# Side-chain changes in a minibinder for a COQ10 START domain protein

The target is the coenzyme Q-binding protein COQ10 START domain-containing protein from Patulibacter.

Target sequence: MHRGSHSEVIRGDARACFEVLLDFERYSAWQGAVRRCEVLERDAEGRGSLVETELDLKIRSARYVLRYHYDPPRRIWWEYVEGDLRSIDGEYRFEERGDGTTLATYEVGVDLGFPVPGRVARTVAERALRTAVAELRDRVERDGAPA

Starting binder: QSFFHSAANPITVLIIAFYLAQDVIKDAFKKLDDTDDDDDDDDDDYDKREKIMDKIEDKVDKILDKALR

Here is the predicted structure of the unmutated complex.
């Protein structure tokens, strides 16, 4: 299990942060490794609750299915249902700070079933989660943030 | 505006990053296994392994910087 956690203060409310993460159908529109992200079931509010993702990584692919749960706009978490990995766990949290900003926290762990030296695993996890939270911040502050 | 969904998904970013790291680690250990050249390290296998881990970490960091942009 290789797990990371990263937090950043974002100039925007928790709802803006929360809604960036709900747009599953748009994940494959950006370049790179996400070949398909398909919502298989939705909850009563129309949010994706069972989501299948397929990654295309050079000469391999990886597929997994997550069941998402929501406490809007504060929290998103999931259960690993099935796929090519051993496990995927974690959560996203959004805590409004009272000054028009939100503390966004990504805490995510994966077990792909192969060993990685602990020193390298920490570097990989830190870089990946920092990159993802920074992208969330850029989107919220660029598009939805009250200026 | 139309690109809000890119790398904000940490699950996919983390998985991609570990698979890229796996390739780098495998390549580095294959080269280590086949080499008999100790440029300037002649005393301690632990020092040699630490230097190799530093280089792996640097290479992984550079690859992730390029791939996760």
């Amino acid at each position: 299990m290789h797990r990371g956690s990263h937090s950043e203060v974002i100039r925007g409310d928790a709802r803006a942060c929360f809604e960036v993460l709900l747009d599953f159908e748009r994940y494959s529109a950006w370049q790179g490794a996400v070949r398909r992200c398909e919502v298989l079931e939705r909850d009563a509010e129309g949010r994706g609750s069972l989501v299948e993702t397929e990654l295309d990584l050079k000469i391999r692919s990886a597929r997994y299915v997550l069941r998402y749960h929501y406490d809007p706009p504060r929290r998103i978490w999931w259960e690993y249902v099935e796929g090519d990995l051993r496990s995927i766990d974690g959560e996203y949290r959004f805590e409004e700070r009272g000054d028009g900003t939100t503390l966004a926290t990504y805490e995510v762990g994966v077990d792909l079933g192969f060993p990685v030296p602990g020193r390298v695993a920490r570097t990989v996890a830190e870089r990946a989660l920092r990159t993802a939270v920074a992208e969330l911040r850029d989107r919220v502050e660029r598009d939805g943030a009250p200026a | 505006q139309s690109f809000f969904h890119s790398a904000a998904n940490p699950i996919t970013v983390l998985i991609i990053a570990f698979y890229l790291a796996q390739d780098v680690i495998k390549d580095a250990f294959k080269k280590l296994d086949d080499t008999d050249d100790d440029d300037d390290d002649d005393d301690d296998d632990y020092d040699k392994r630490e230097k190799i881990m530093d280089k792996i970490e640097d290479k992984v960091d550079k690859i992730l910087d390029k791939a996760l942009r």

All structures and effects described here were predicted, and none was measured.

Mutant 1. Changing binder serine 2 to tryptophan, asparagine 9 to arginine, leucine 14 to alanine and phenylalanine 18 to leucine was predicted to be detrimental. In the first helix, Leu14 had rested against target Val108, Val110, Ala125 and Ala128, whereas alanine made no lasting contact. Leu18 also reached less of the target. The pose shifted, and new salt bridges from Arg9 to target Glu25 and Glu135 apparently could not offset the lost hydrophobic packing.

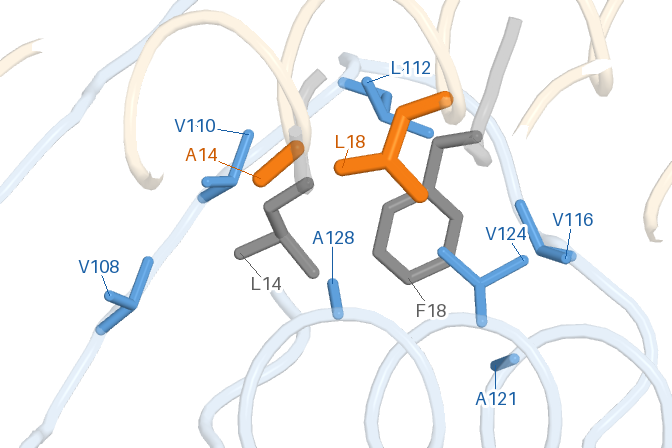
Phenylalanine 18 to leucine and leucine 14 to alanine near target Val110, Leu112 and Val124, with old side chains gray, new ones orange and target residues blue. Each close-up shows one of several predicted models, with close polar atoms joined by dashes; only those that persist from model to model count as bonds in the text.

Mutant 2. With leucine 14 to alanine, tyrosine 19 to asparagine, glutamate 50 to glycine and aspartate 65 to threonine, predicted affinity fell sharply. No reliable pose emerged. Tyr19 had lain against target Leu57, Arg60, Ala62 and Phe114, while the second-helix acids had paired with target Arg119 and Arg127. Removing both bulk and charge probably cost too much.

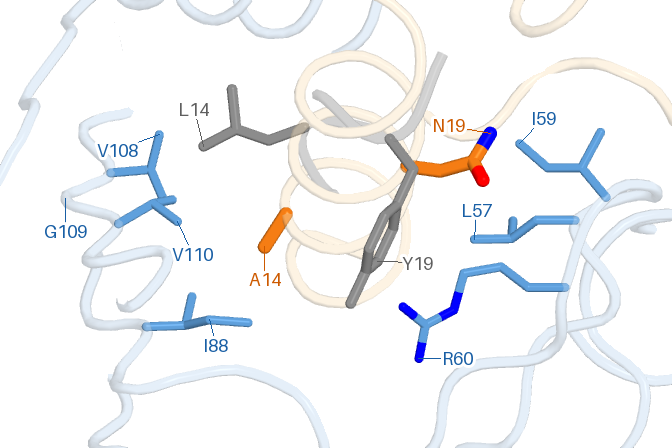
Tyrosine 19 to asparagine and leucine 14 to alanine near target Leu57, Arg60 and Val110.

Mutant 3. Isoleucine 11 became valine and leucine 68 became arginine, and modelled affinity worsened. Val11 still met target Tyr64, Leu66, Trp78 and Ile88, and Arg68 added a salt bridge to target Glu135. However, binder Asp54 and Glu57 lost their pairing with target Arg119, which may have outweighed the gain.

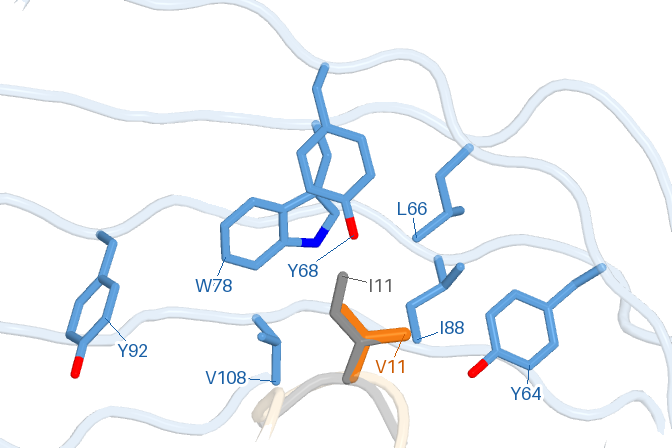
Isoleucine 11 to valine among target Tyr64, Leu66, Trp78 and Ile88.

Mutant 4. For tyrosine 19 to isoleucine with valine 60 to threonine, the prediction was weaker binding than the working design. Ile19 exchanged target Phe114 for Tyr64 and Leu85, Thr60 settled against target Val124, and the pose moved. An aromatic ring at 19 may help hold the helix beside Phe114.

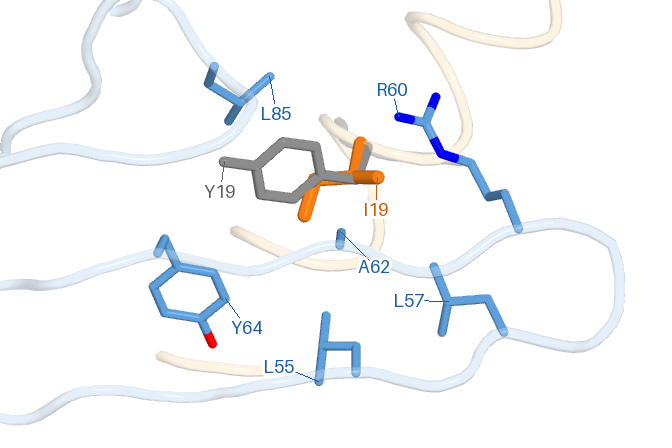
Tyrosine 19 to isoleucine near target Leu57, Arg60 and Tyr64, with the old binder overlaid on the new pose.

Mutant 5. When serine 2 to glycine, phenylalanine 3 to tyrosine, glutamate 50 to valine and isoleucine 56 to leucine were introduced, the modelled complex was about as tight as before. Positions 2 and 3 had little hold on the target either way. Val50 gave up the salt bridge to target Arg119 while Leu56 gained packing on target Val120, possibly an even trade. The starting binder remained the working design.

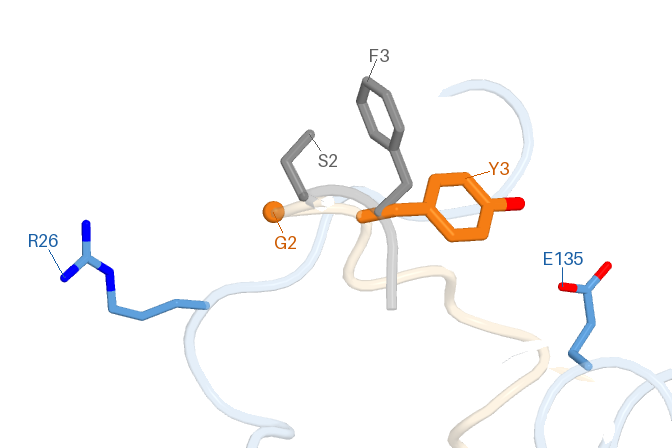
Phenylalanine 3 to tyrosine and serine 2 to glycine, with target Arg26 and Glu135.

Mutant 6. Serine 6 to glycine with isoleucine 16 to tyrosine was predicted to be beneficial. In the N-terminal loop, Ser6 had touched target Trp30, whereas the Gly6 backbone hydrogen-bonded to target Arg139. Tyr16 kept target Leu57 and traded Ala33 for Ile59. Glycine's flexibility may have let the loop resettle, since binder Phe3 now reached target Ala33 and Leu57. Both changes were carried forward.

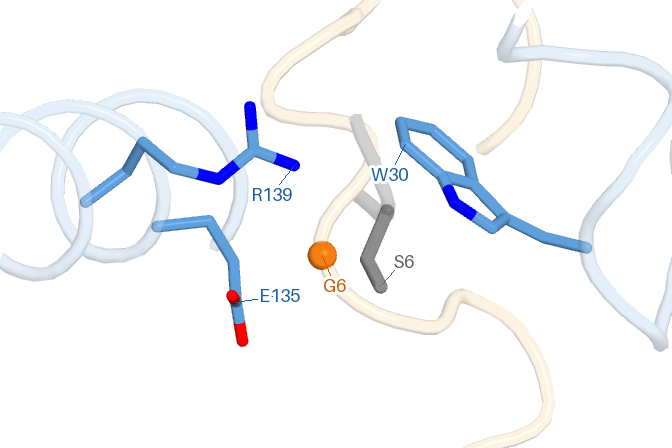
Serine 6 to glycine near target Trp30, Glu135 and Arg139.

Mutant 7. With isoleucine 11 to leucine, isoleucine 15 to methionine, tyrosine 16 to phenylalanine and alanine 21 to leucine, predicted affinity dropped steeply. Ile11 had fitted against target Tyr64, Trp78 and Ile88, and Ile15 against target Leu55, Tyr64 and Leu85. No dependable pose remained to inspect, but all the replacements were hydrophobic, suggesting that shape mattered too.

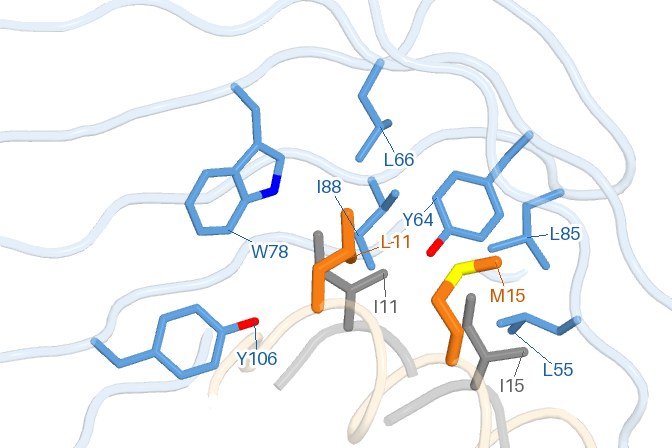
Isoleucine 11 to leucine and isoleucine 15 to methionine near target Leu55, Tyr64 and Trp78.

Mutant 8. Phenylalanine 3 became tyrosine, glycine 6 methionine, alanine 8 phenylalanine and alanine 17 tryptophan, and modelled affinity worsened greatly. Gly6 and Ala8 had made backbone hydrogen bonds to target Arg139 and Tyr106, respectively, and Ala17 had grazed target Val124. Enlarging all three may have crowded the interface, although no trustworthy pose was available to confirm it.

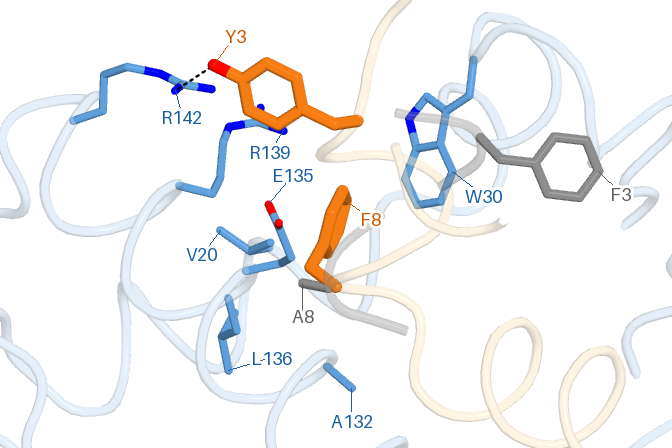
Alanine 8 to phenylalanine and phenylalanine 3 to tyrosine, with target Trp30, Leu136 and Arg139.

Mutant 9. For alanine 7 to proline with leucine 14 to isoleucine, the prediction was stronger binding. Ala7 had only brushed target Trp30, whereas proline nestled against Tyr27, Trp30 and Gln31. Ile14 retained target Val108, Val110 and Ala128. New backbone hydrogen bonds joined binder Ser2 to target Gly32 and binder Phe4 to target Gln31, so proline's rigidity may have organized the loop. This became the working design.

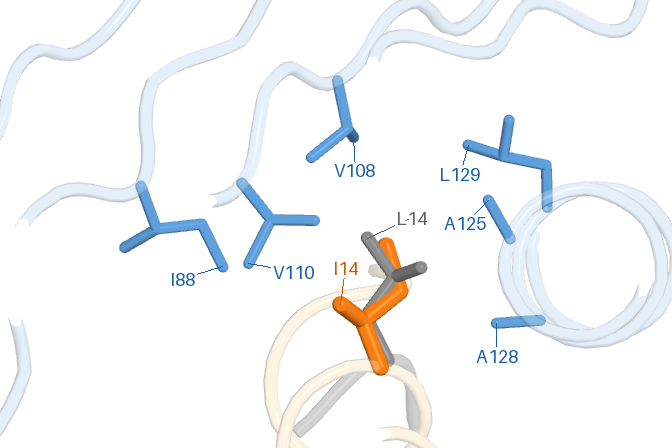
Leucine 14 to isoleucine near target Val108, Val110 and Ala128.

Mutant 10. When phenylalanine 3 to leucine, alanine 8 to glutamine, asparagine 9 to alanine and glutamate 57 to methionine were introduced, the modelled complex was far weaker. Leu3 lost phenylalanine's hold on target Gly32, Ala33, Leu57 and Lys58. Gln8 bonded instead to target Thr53 and Tyr68, and Ala9 lost the hydrogen bond to target Tyr27. Met57 gave up a salt bridge to target Arg119, but the dislodged loop seemed the likelier cause.

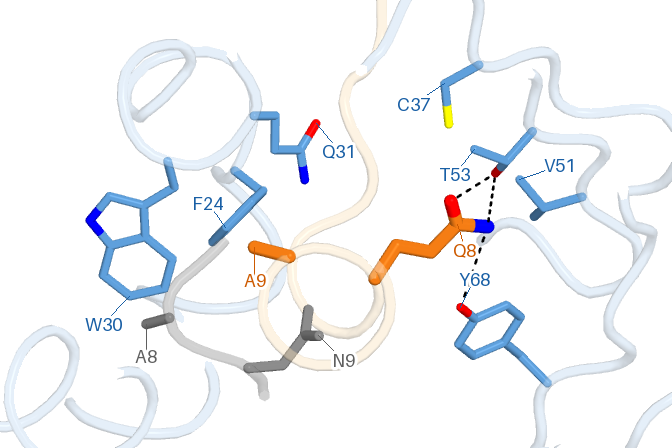
Alanine 8 to glutamine and asparagine 9 to alanine near target Gln31, Thr53 and Tyr68, with the old binder overlaid on the new pose.

Mutant 11. Changing alanine 8 to histidine, threonine 12 to proline, phenylalanine 18 to leucine and glutamate 57 to methionine was predicted to be beneficial. His8 lay among target Val20, Leu21, Tyr27, Trp30 and Tyr106, a largely aromatic site that plausibly suits a flat ring. Pro12 stayed on target Leu55, Leu18 kept target Val110, Leu112 and Val124, and Met57 lay along target Val120 and Thr123. All four were carried forward. Leu18 and Met57 had also appeared in losing mutants, showing why a group's outcome cannot be assigned to each member.

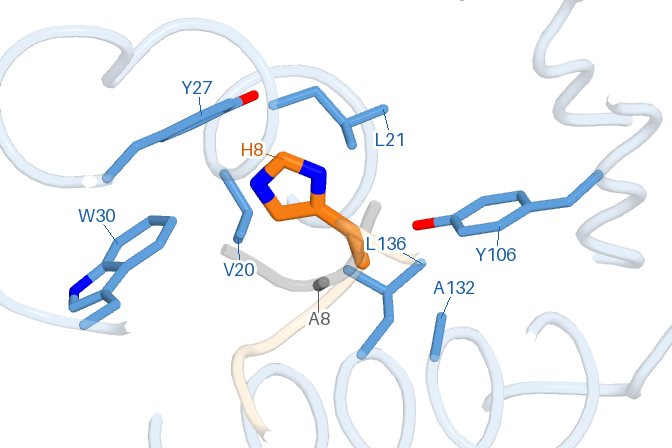
Alanine 8 to histidine among target Val20, Leu21, Tyr27, Trp30 and Tyr106.

Mutant 12. With tyrosine 19 to histidine, glutamine 22 to alanine, valine 60 to isoleucine and leucine 64 to serine, predicted affinity fell sharply. Tyr19 and Gln22 had both covered target Phe114, and Val60 and Leu64 had met target Val124. No reliable pose was found, perhaps because smaller side chains at 19, 22 and 64 thinned the packing of both helices.

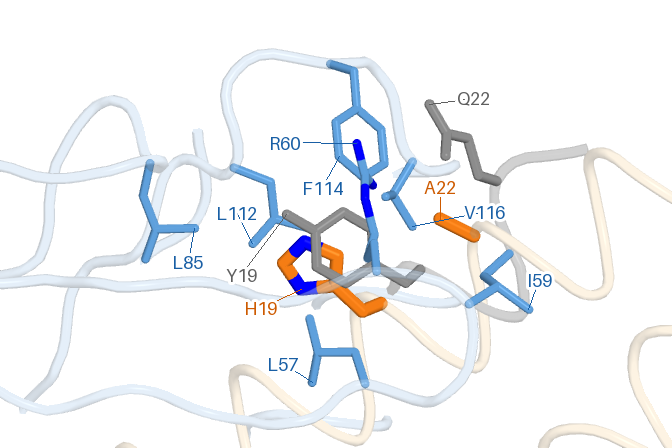
Tyrosine 19 to histidine and glutamine 22 to alanine near target Arg60, Leu112 and Phe114.

Mutant 13. Isoleucine 11 became threonine, leucine 18 methionine, isoleucine 25 arginine and phenylalanine 29 alanine, and modelled affinity worsened greatly. Met18 left target Val110 and Val124, Arg25 moved from target Val116 to Pro117, and Ala29 lost the ring's contact with target Pro115 and Pro117. The pose shifted, suggesting that this nonpolar target loop needed hydrophobic cover.

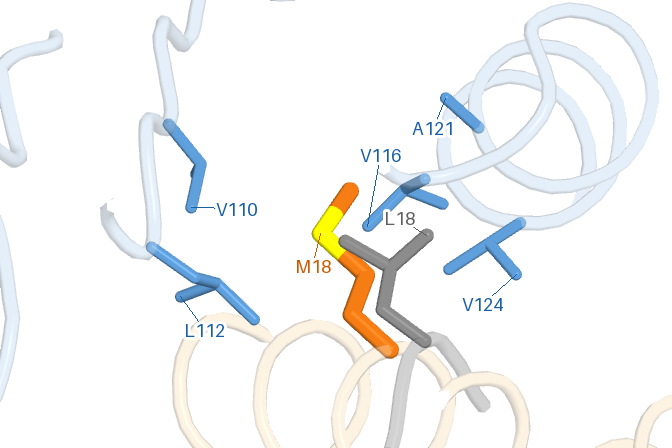
Leucine 18 to methionine near target Val110, Leu112, Val116 and Val124.

Mutant 14. For leucine 20 to arginine with aspartate 33 to lysine, the prediction was weaker binding. Leu20 had rested on target Ile59, whereas arginine lay against target Lys58, probably a poor neighbor for another positive charge. Position 33 made no lasting contact either way.

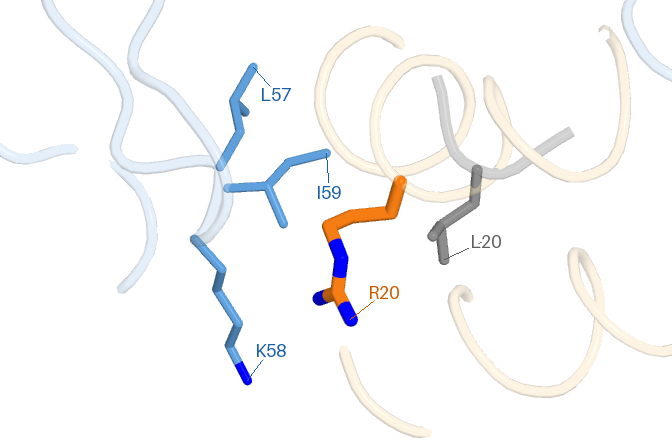
Leucine 20 to arginine beside target Leu57, Lys58 and Ile59.

Mutant 15. When glutamine 1 to tryptophan, glycine 6 to arginine, proline 7 to tyrosine and asparagine 9 to leucine were introduced, the modelled complex was much weaker. Tyr7 gained a hydrogen bond to target Arg139, but Gly6's bond to target Glu135 and Asn9's bonds to target Gln31 disappeared. Trp1 left target Ala29, Gln31 and Gly32. The bulkier loop apparently could not keep its backbone in register.

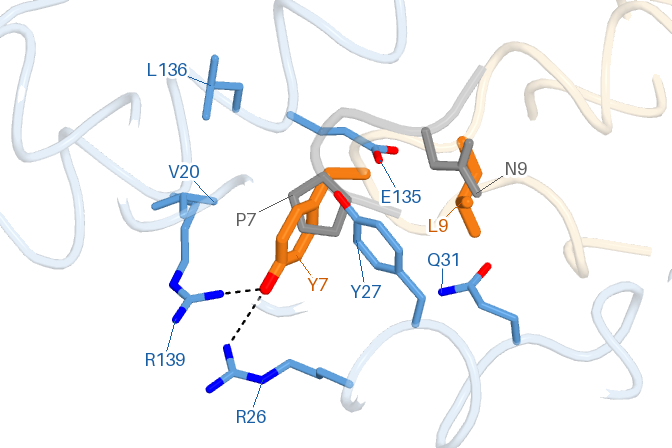
Proline 7 to tyrosine and asparagine 9 to leucine near target Tyr27, Gln31 and Arg139.

Mutant 16. Phenylalanine 3 to tyrosine with valine 60 to tyrosine was predicted to be detrimental. Tyr3 added hydrogen bonds to target Asp56 but lost target Leu57, and Tyr60 met target Val120 instead of Val124. Tyr3 had been tolerated in mutant 5, before this residue engaged the target, so either the new setting or the bulk at 60 could have been responsible.

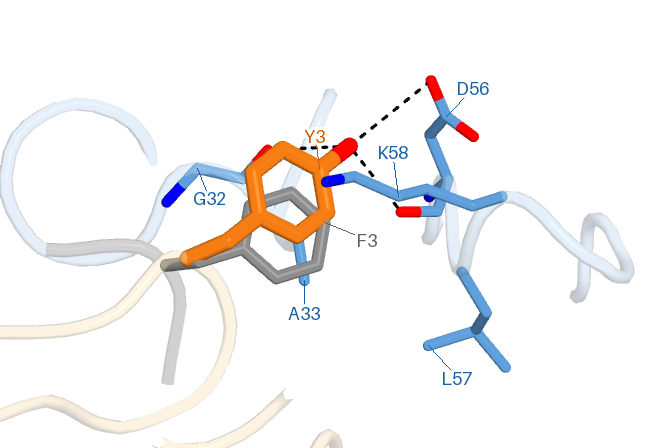
Phenylalanine 3 to tyrosine near target Gly32, Asp56, Leu57 and Lys58.

Mutant 17. With phenylalanine 3 to leucine and proline 10 to glycine, predicted affinity dropped steeply. Leu3 kept its backbone hydrogen bonds but missed target Leu57. Pro10 had sat against target Ala128, Leu129 and Ala132, a surface glycine scarcely reached. Glycine may also have loosened the start of the helix.

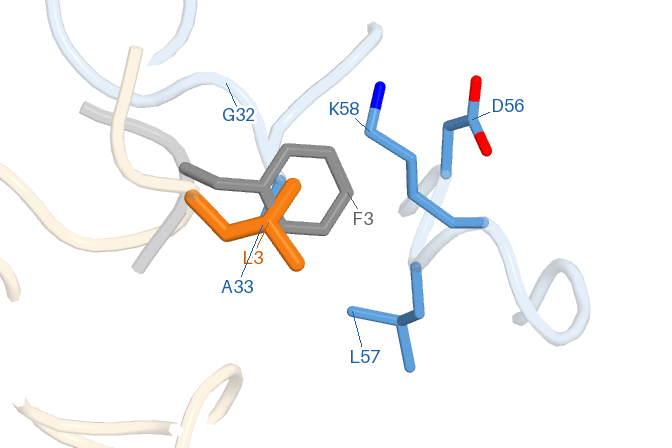
Phenylalanine 3 to leucine near target Gly32, Ala33 and Leu57.

Mutant 18. Isoleucine 11 became glutamate and phenylalanine 29 became leucine, and modelled affinity worsened. Leu29 preserved the contacts with target Pro115 and Pro117. Glu11 hydrogen-bonded to target Trp78 and Tyr106, but placing a charge beside target Ile88 and Val108 probably cost more than those bonds returned.

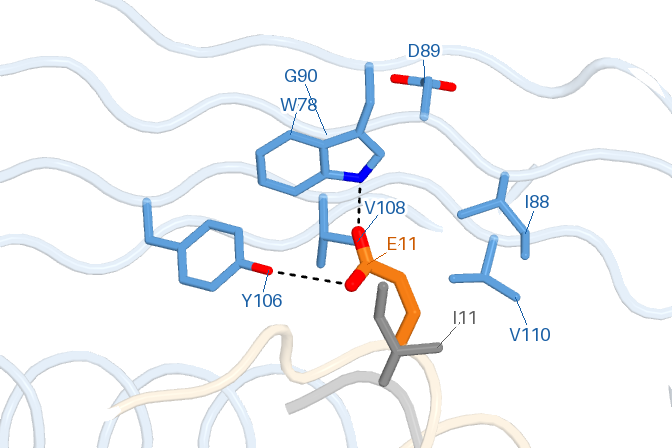
Isoleucine 11 to glutamate near target Trp78, Ile88, Tyr106 and Val108.

The best design was mutant 11, which included the changes from mutants 6 and 9. It had a confidently modelled interface and was predicted to bind far better than the starting binder.

Final binder: QSFFHGPHNPIPVIIYALYLAQDVIKDAFKKLDDTDDDDDDDDDDYDKREKIMDKIMDKVDKILDKALR

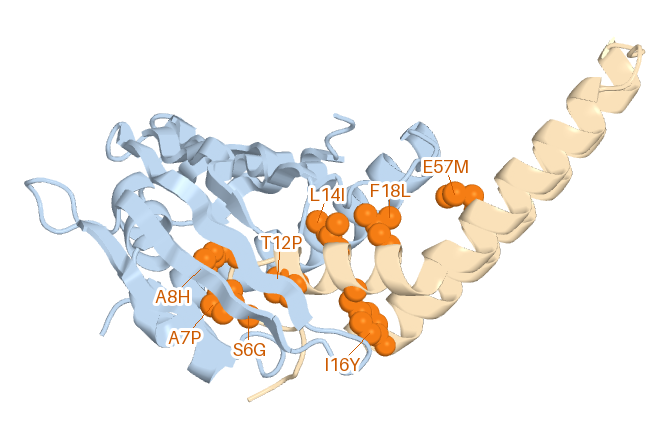
The whole final complex, with the target pale blue, the binder pale orange and side chains that differ from the start as orange spheres.

The predictions favored a hydrophobic first helix. Binder Pro10, Ile11, Ile14, Ile15 and Leu18 covered the target surface formed by Leu85, Ile88, Val108, Val110, Leu112, Val124 and Ala128. Aromatic Tyr16 and Tyr19 met target Ile59 and Phe114, respectively, while Ile25 and Phe29 covered the target loop from Pro115 to Pro117.

In the binder's N-terminal loop, they favored phenylalanine at 3, glycine at 6, proline at 7, histidine at 8 and asparagine at 9, with backbone hydrogen bonds to target Gln31, Gly32 and Ala33. In the second helix, the best design placed nonpolar side chains at 56, 57, 60 and 64 along target Val120 and Val124, and acids at 61 and 65 beside target Arg127.

Because changes came in groups, these preferences are inferences. The predictions argued against shrinking the side chain at 10, 14 or 19, putting charge at 11, 20 or 25, and loading the loop with several bulky residues at once.